# A nanobody against a NadR/Ttd14 AAA domain

The target, a NadR/Ttd14 AAA domain-containing protein from Bacteroidota (possibly one domain of it): MMKKVVLTGPESSGKTVLAEKLAKHYQTVWVPEYAREYCKKHGNVDLTPMDFAHIAGGQLLLEDQMAKKANGLLICDTDLISTEVWADYFLDECPKWIMETNRTRYYDLFLLLAPDIPWIDDGIRNFNHIREEHFEKLRDGLKKRGVPFEIISGDFGERFQRAVKIIDWMLR

The starting nanobody: DVQLQESGGGLVQAGGSLRLSCAASGSFSFFAIAGWWRQAPGKEREFVARISRRGRTELADSVKGRFTISIDSAENTLALQMNRLKPEDTAVYYCFAWYFTEYWGQGTQVTVSS

Here is the predicted structure of the unmutated complex.
Amino acid sequence: MMKKVVLTGPESSGKTVLAEKLAKHYQTVWVPEYAREYCKKHGNVDLTPMDFAHIAGGQLLLEDQMAKKANGLLICDTDLISTEVWADYFLDECPKWIMETNRTRYYDLFLLLAPDIPWIDDGIRNFNHIREEHFEKLRDGLKKRGVPFEIISGDFGERFQRAVKIIDWMLR
Amino acid sequence: DVQLQESGGGLVQAGGSLRLSCAASGSFSFFAIAGWWRQAPGKEREFVARISRRGRTELADSVKGRFTISIDSAENTLALQMNRLKPEDTAVYYCFAWYFTEYWGQGTQVTVSS
């Protein structure tokens, strides 16, 4: 019936821009990352388990609401696998119900965005080793769960073209 | 915007100790991860130590048992206590912190003479 595609990846990987472009291309809707709005409202907040509960619940609610508006395809900017990785970074643990929900929530395809968008070369700093670690944790999590995923790399144009090819194949 | 500034570097004889400090324009208890990397002349930057917001620490094998990482909430500083220093520890030491993006200091030189 309706197909769900999740964009996942570390921060500054272009997930949101790509999600919006894909939704426009397929004349459908996309689900924004709820954590972005949540963290904007709360600023530089010391994130607690309750914050992660709100983030996870808000993401699922928003996904279900946008699914009602989708045109046969729903583009999701993140999911709870990413929330699980974030929880480990901030809490050194993950709330059990988030892990359990991740086991039961179904998606047709994951597009994992690589952290290789060119970004610097003006200085000695700005090494993105956390972004690379985050990418590896997401990839390993997808592999361990056995969900279908494809890695998306290259510049913004290449990422869009590759994503369209993969989604077109999925929709056959 | 976050700025990090290291201090406490210098020249020390082998077997000696140094304590590096890193000050931030924001609170260190806010960052999810904070830590230290180092770069010796002609080598790539390498991991030294990191501490999570909840206090979980991780140290490189080459410094375990000699170095200790901590956050002093009262002083709002990240510290690296370096004991039993070896000439191989000679490097520029960089403070880093992470909250959705990485922040790096300018670095402080540590030189260990034999």

The site combines helices and loops. The target offers an aromatic patch (Trp86, Tyr89, Phe90), acidic side chains (Asp46, Asp88, Asp92, Glu133), and a stretch from Phe127 to Ile130. Numbering is sequential along each chain and follows no antibody scheme.

All structures and binding outcomes here are computational estimates, and none has been measured. Each variant makes substitutions in the template, the best binder so far, and is compared with it.

## CDR3 and its neighbors

What happens on changing glutamate 102 to lysine? The substitution is predicted to impair binding. In CDR3, Glu102 lies against the target's Asn128 and Ile130 and hydrogen-bonds to the backbone of His129 and Ile130. The variant cannot be placed reliably, but a positive charge may be unwelcome near target Arg131.

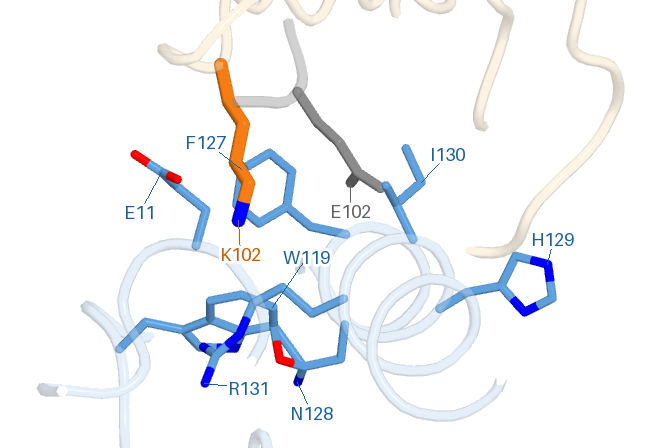
Glutamate 102 (gray) to lysine (orange), with target residues in blue, including Asn128, His129, Ile130 and Arg131. Dashes in these pictures mark polar contacts in a single prediction; the discussion ignores those that don't recur across predictions.

How does phenylalanine 100 to glutamate fare? It too is predicted to impair binding. This CDR3 ring rests on the target's Trp86 and Phe90, and no dependable complex emerges with glutamate there. Burying a charge against aromatic rings is probably costly.

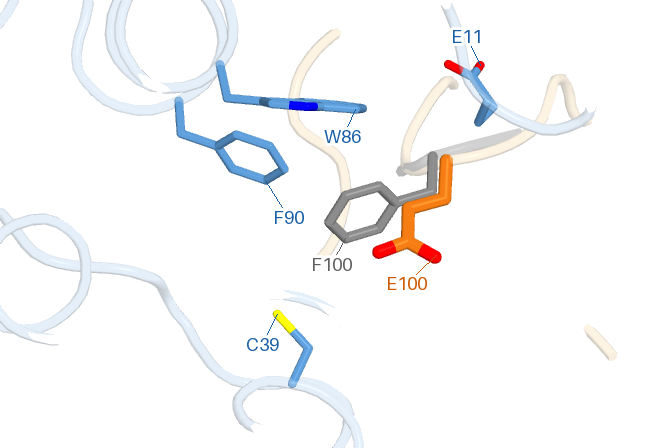
Phenylalanine 100 to glutamate, overlaid on the template's pose, with target Cys39, Trp86 and Phe90.

What about combining phenylalanine 30 to leucine, arginine 53 to lysine and phenylalanine 100 to valine? The prediction is impaired binding. In the template, Phe30 of CDR1 touches target Asn44 and Val45, while Arg53 of CDR2 pairs with target Asp46 and hydrogen-bonds to the Leu47 backbone. The variant's placement is uncertain. Losing two rings may cost nonpolar contact, but the three effects cannot be separated.

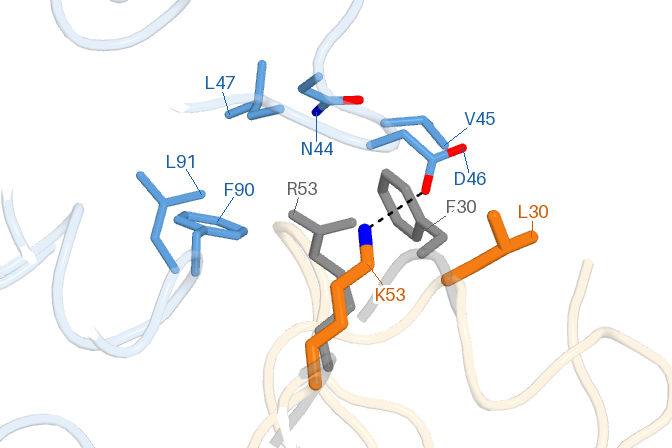
Arginine 53 to lysine and phenylalanine 30 to leucine, with target Asn44, Val45, Asp46 and Leu47.

And arginine 53 to lysine with phenylalanine 96 to tyrosine? This pair is predicted to improve binding, and both enter the template. Lys53 keeps the salt bridge to target Asp46 but gives up the backbone hydrogen bond. At the base of CDR3, where Phe96 has no steady contact, Tyr96 touches and hydrogen-bonds to target His129. The binder's Phe100 also reaches target Asn44. The added hydroxyl plausibly helps, though it is not tested alone.

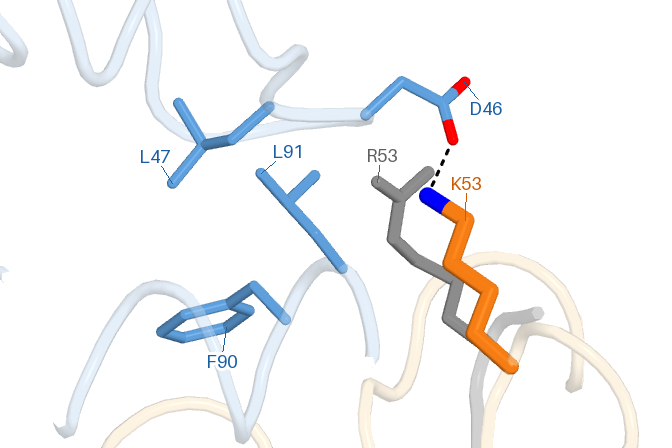
Arginine 53 to lysine, with target Asp46, Leu47, Phe90 and Leu91.

## The loops around the aromatic patch

What follows from phenylalanine 30 to leucine with arginine 56 to leucine? Binding is predicted to be greatly impaired. Phe30 touches target Val45, and Arg56 in CDR2 forms salt bridges with target Asp88 and Asp92. The variant has no reliable pose. Leucine cannot pair with those acids, a likely cost, although the lost ring may also matter.

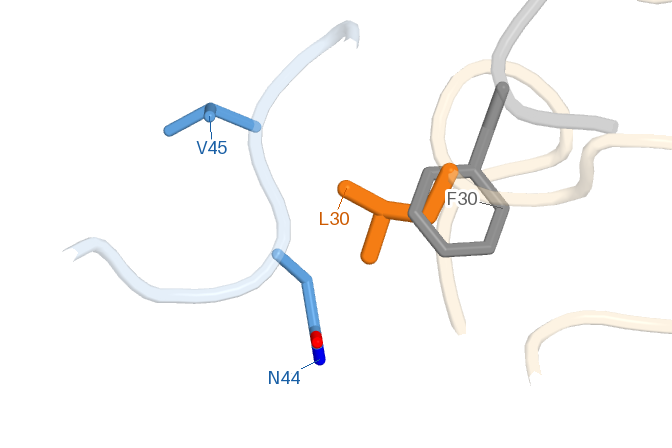
Phenylalanine 30 to leucine, with target Asn44 and Val45.

How do phenylalanine 30 to aspartate and serine 52 to glycine fare together? They are predicted to impair binding severely. The template's Phe30 covers target Val45, and its Ser52, in CDR2, hydrogen-bonds to target Asp92. The new contacts are uncertain, but aspartate may be repelled by target Asp46, and glycine removes a hydroxyl and could loosen the loop.

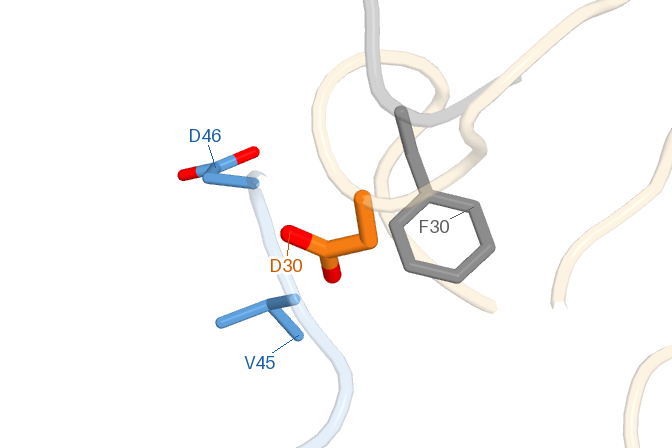
Phenylalanine 30 to aspartate, with target Val45 and Asp46.

What if CDR3 takes tryptophan 98 to methionine, phenylalanine 100 to isoleucine and glutamate 102 to isoleucine? A large impairment of binding is predicted. Between them, Trp98 and Phe100 cover the target's aromatic patch, while Glu102 hydrogen-bonds to target His129 and Ile130. Two rings and a polar group disappear at once, and no convincing complex remains to show which loss matters most.

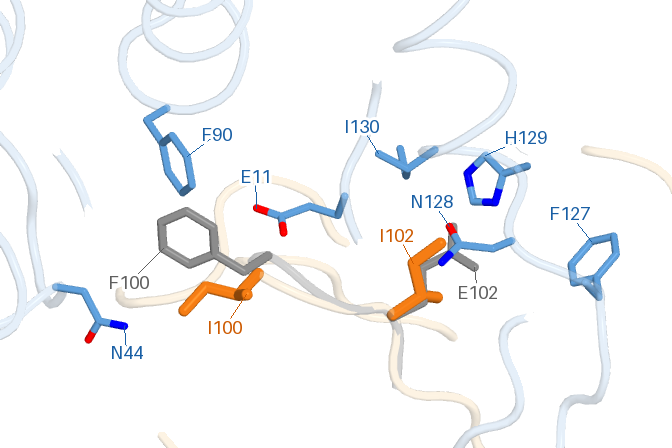
Phenylalanine 100 to isoleucine and glutamate 102 to isoleucine, overlaid on the template's pose, with target Asn44, Phe90, His129 and Ile130.

What does pairing serine 52 to glycine with glutamate 102 to isoleucine do? This is also predicted to impair binding greatly, and the binder's position is unresolved. Neither replacement can make the old side-chain hydrogen bonds, to target Asp92 in one case and His129 and Ile130 in the other. That may explain the result, since every aromatic ring is retained.

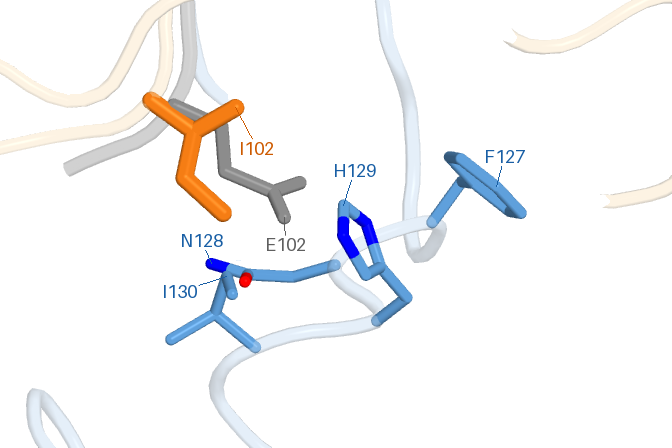
Glutamate 102 to isoleucine, overlaid on the template's pose, with target Phe127, Asn128, His129 and Ile130.

How does CDR1 respond to phenylalanine 30 to leucine with alanine 32 to tryptophan? Predicted binding is sharply impaired, and the variant finds no trustworthy fit. Ala32 sits against target Phe90, where a bulky indole may lack room. Leu30 could also contribute by changing the contact with target Val45.

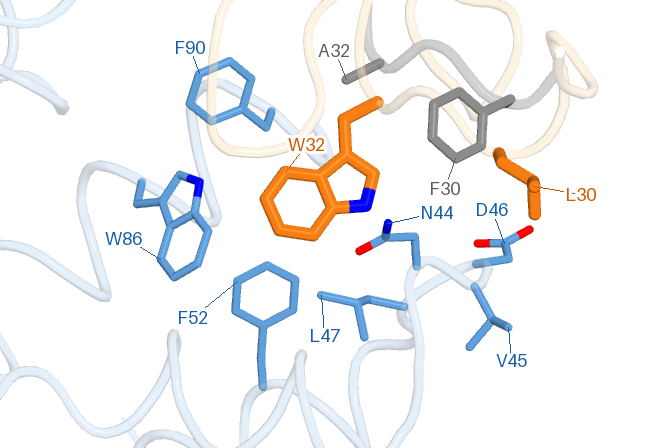
Alanine 32 to tryptophan and phenylalanine 30 to leucine, with target Asn44, Val45, Trp86 and Phe90.

What comes of arginine 54 to lysine, tryptophan 98 to leucine and glutamate 102 to aspartate? Together they are predicted to improve binding greatly, and all three join the template. Each new residue touches less of the target. Lys54, in CDR2, keeps target Asp92 but loses Leu91. Leu98 retains only target Trp86, and Asp102 drops the old hydrogen bonds and merely grazes the surface.

The whole binder shifts, however. Its Phe100 now occupies a pocket of target Ala35, Cys39, Leu47, Phe52, Ile55, Trp86 and Phe90, and CDR1 gains contacts with target Asp46, Tyr89 and Ile130. In exchange, binder Arg45, Ser52 and Arg56 lose their links to target Phe127, Asp92 and Asp88, respectively. Smaller side chains may let CDR3 settle deeper, but no single substitution can be credited.

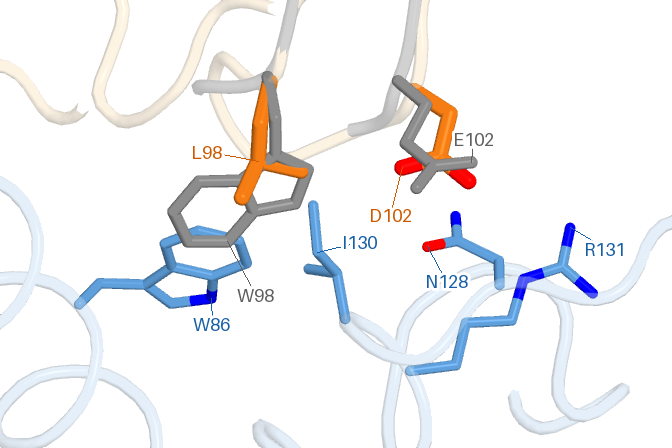
Glutamate 102 to aspartate and tryptophan 98 to leucine, the earlier binder overlaid on the new pose, with target Trp86, Asn128, Ile130 and Arg131.

## The CDR3 tip and the flanking loops

What is the effect of arginine 50 to histidine, tyrosine 99 to isoleucine and threonine 101 to arginine? The trio is predicted to impair binding heavily. In CDR2, His50 still touches target Ile130 but loses the salt bridge to Glu133. In CDR3, Ile99 keeps target Leu47 and Phe90 and adds Trp86, but loses Cys39, Asn44 and a hydrogen bond to the Val45 backbone. Binder residue 101 only brushes target Glu11 and Arg36 either way. The lost polar bonds are plausible causes, although contacts elsewhere also rearrange.

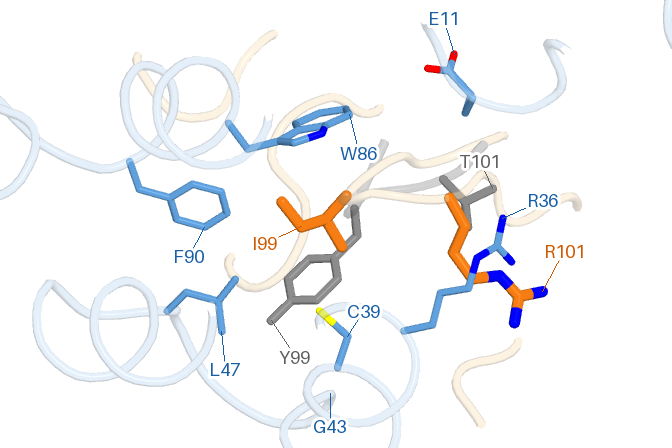
Tyrosine 99 to isoleucine and threonine 101 to arginine, with target Glu11, Arg36, Leu47, Trp86 and Phe90.

What about phenylalanine 100 to asparagine? This single substitution is predicted to impair binding greatly. Phe100 fills the target's nonpolar pocket, and the variant cannot be positioned with confidence. A small, polar amide would probably leave space empty and find few hydrogen-bond partners.

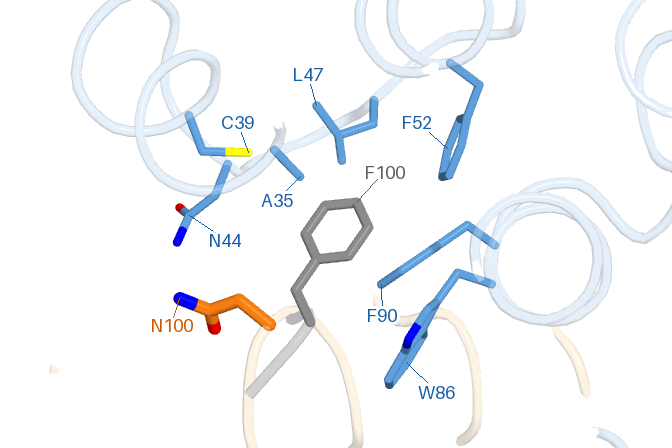
Phenylalanine 100 to asparagine, with target Ala35, Cys39, Leu47, Phe52, Trp86 and Phe90.

How does alanine 32 to glutamine fare? Binding is expected to be severely impaired. The alanine methyl nestles against target Tyr89 and Phe90, whereas glutamine yields no credible complex. It is probably too long, and perhaps too polar, for so close an approach.

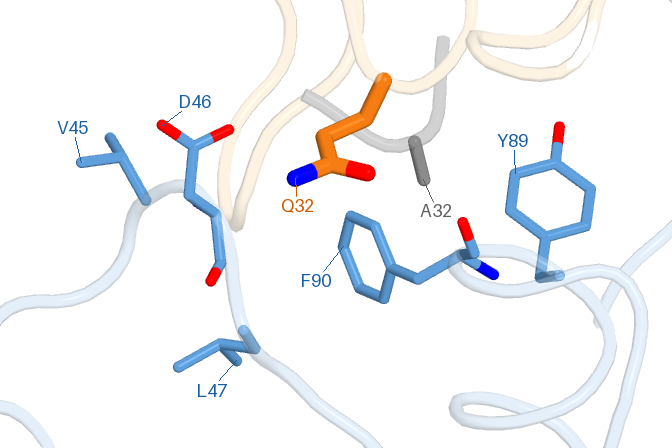
Alanine 32 to glutamine, with target Leu47, Tyr89 and Phe90.

What does threonine 57 to isoleucine do? It is predicted to improve binding and is carried into the template. Neither side chain at this CDR2 position makes steady target contact. Nearby, binder Lys54 trades its contact with target Asp92 for hydrogen bonds to the backbone of Asp88 and Leu91, while binder Glu58 approaches the like-charged target Glu133. The loop may adjust, but the contacts do not clearly explain the gain.

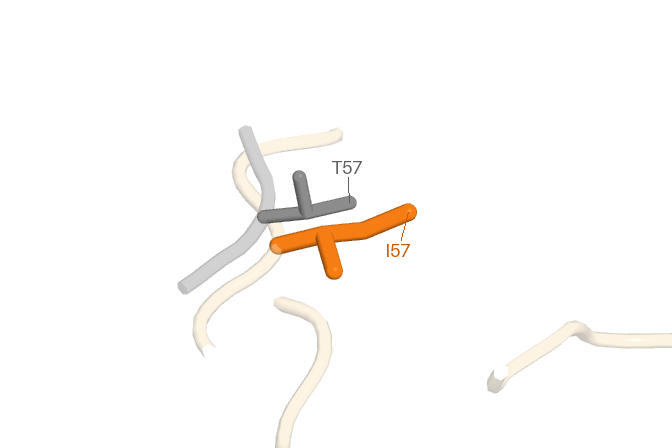
Threonine 57 to isoleucine, with no target residue close enough to draw.

And phenylalanine 100 to arginine? The prediction is greatly impaired binding. The ring's pocket contacts give way to an uncertain placement. Arginine has ample length, but its charged tip is presumably hard to bury among nonpolar side chains.

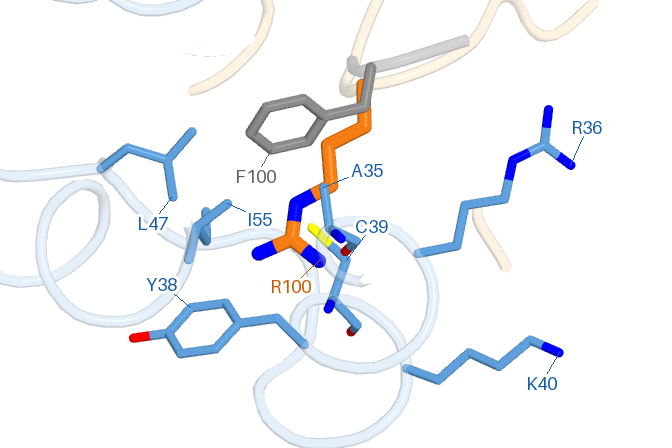
Phenylalanine 100 to arginine, overlaid on the template's pose, with target Ala35, Cys39, Leu47 and Ile55.

## The whole interface

The best design is predicted to bind far better than the start and carries Lys53, Lys54, Ile57, Tyr96, Leu98 and Asp102: DVQLQESGGGLVQAGGSLRLSCAASGSFSFFAIAGWWRQAPGKEREFVARISKKGRIELADSVKGRFTISIDSAENTLALQMNRLKPEDTAVYYCYALYFTDYWGQGTQVTVSS

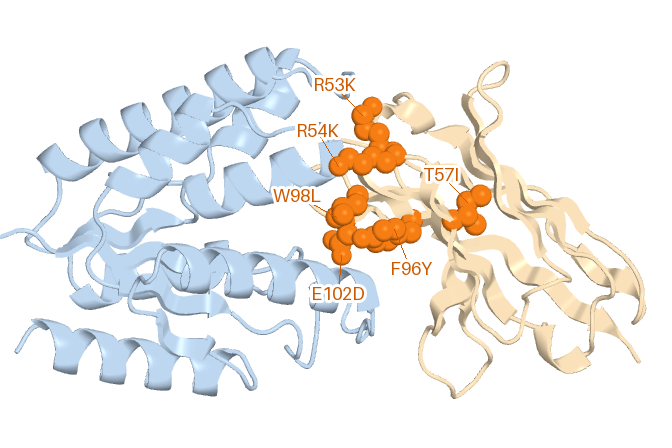
The final complex, with the target pale blue, the binder pale orange and side chains that differ from the start as orange spheres.

The predictions favor a binder centered on Phe100 in the target's nonpolar pocket, where glutamate, asparagine and arginine each fare poorly. Beside it, they favor Tyr99, which hydrogen-bonds to the target's Val45 backbone, and a small Ala32 against target Tyr89 and Phe90. Every variant replacing binder Phe30 also loses ground, though none changes it alone.

Around this core, the predictions favor positive charges in CDR2: Arg50 for target Glu133, Lys53 for target Asp46, Lys54 for the target backbone, and probably Arg56. They prefer Leu98 and Asp102 as a set with Lys54, Tyr96 alongside Lys53, and Ile57 just outside the contact surface. They argue against polar or charged side chains at binder position 100, bulk at 32, lysine at 102, and stripping out hydrogen bonds or salt bridges without a compensating gain in fit.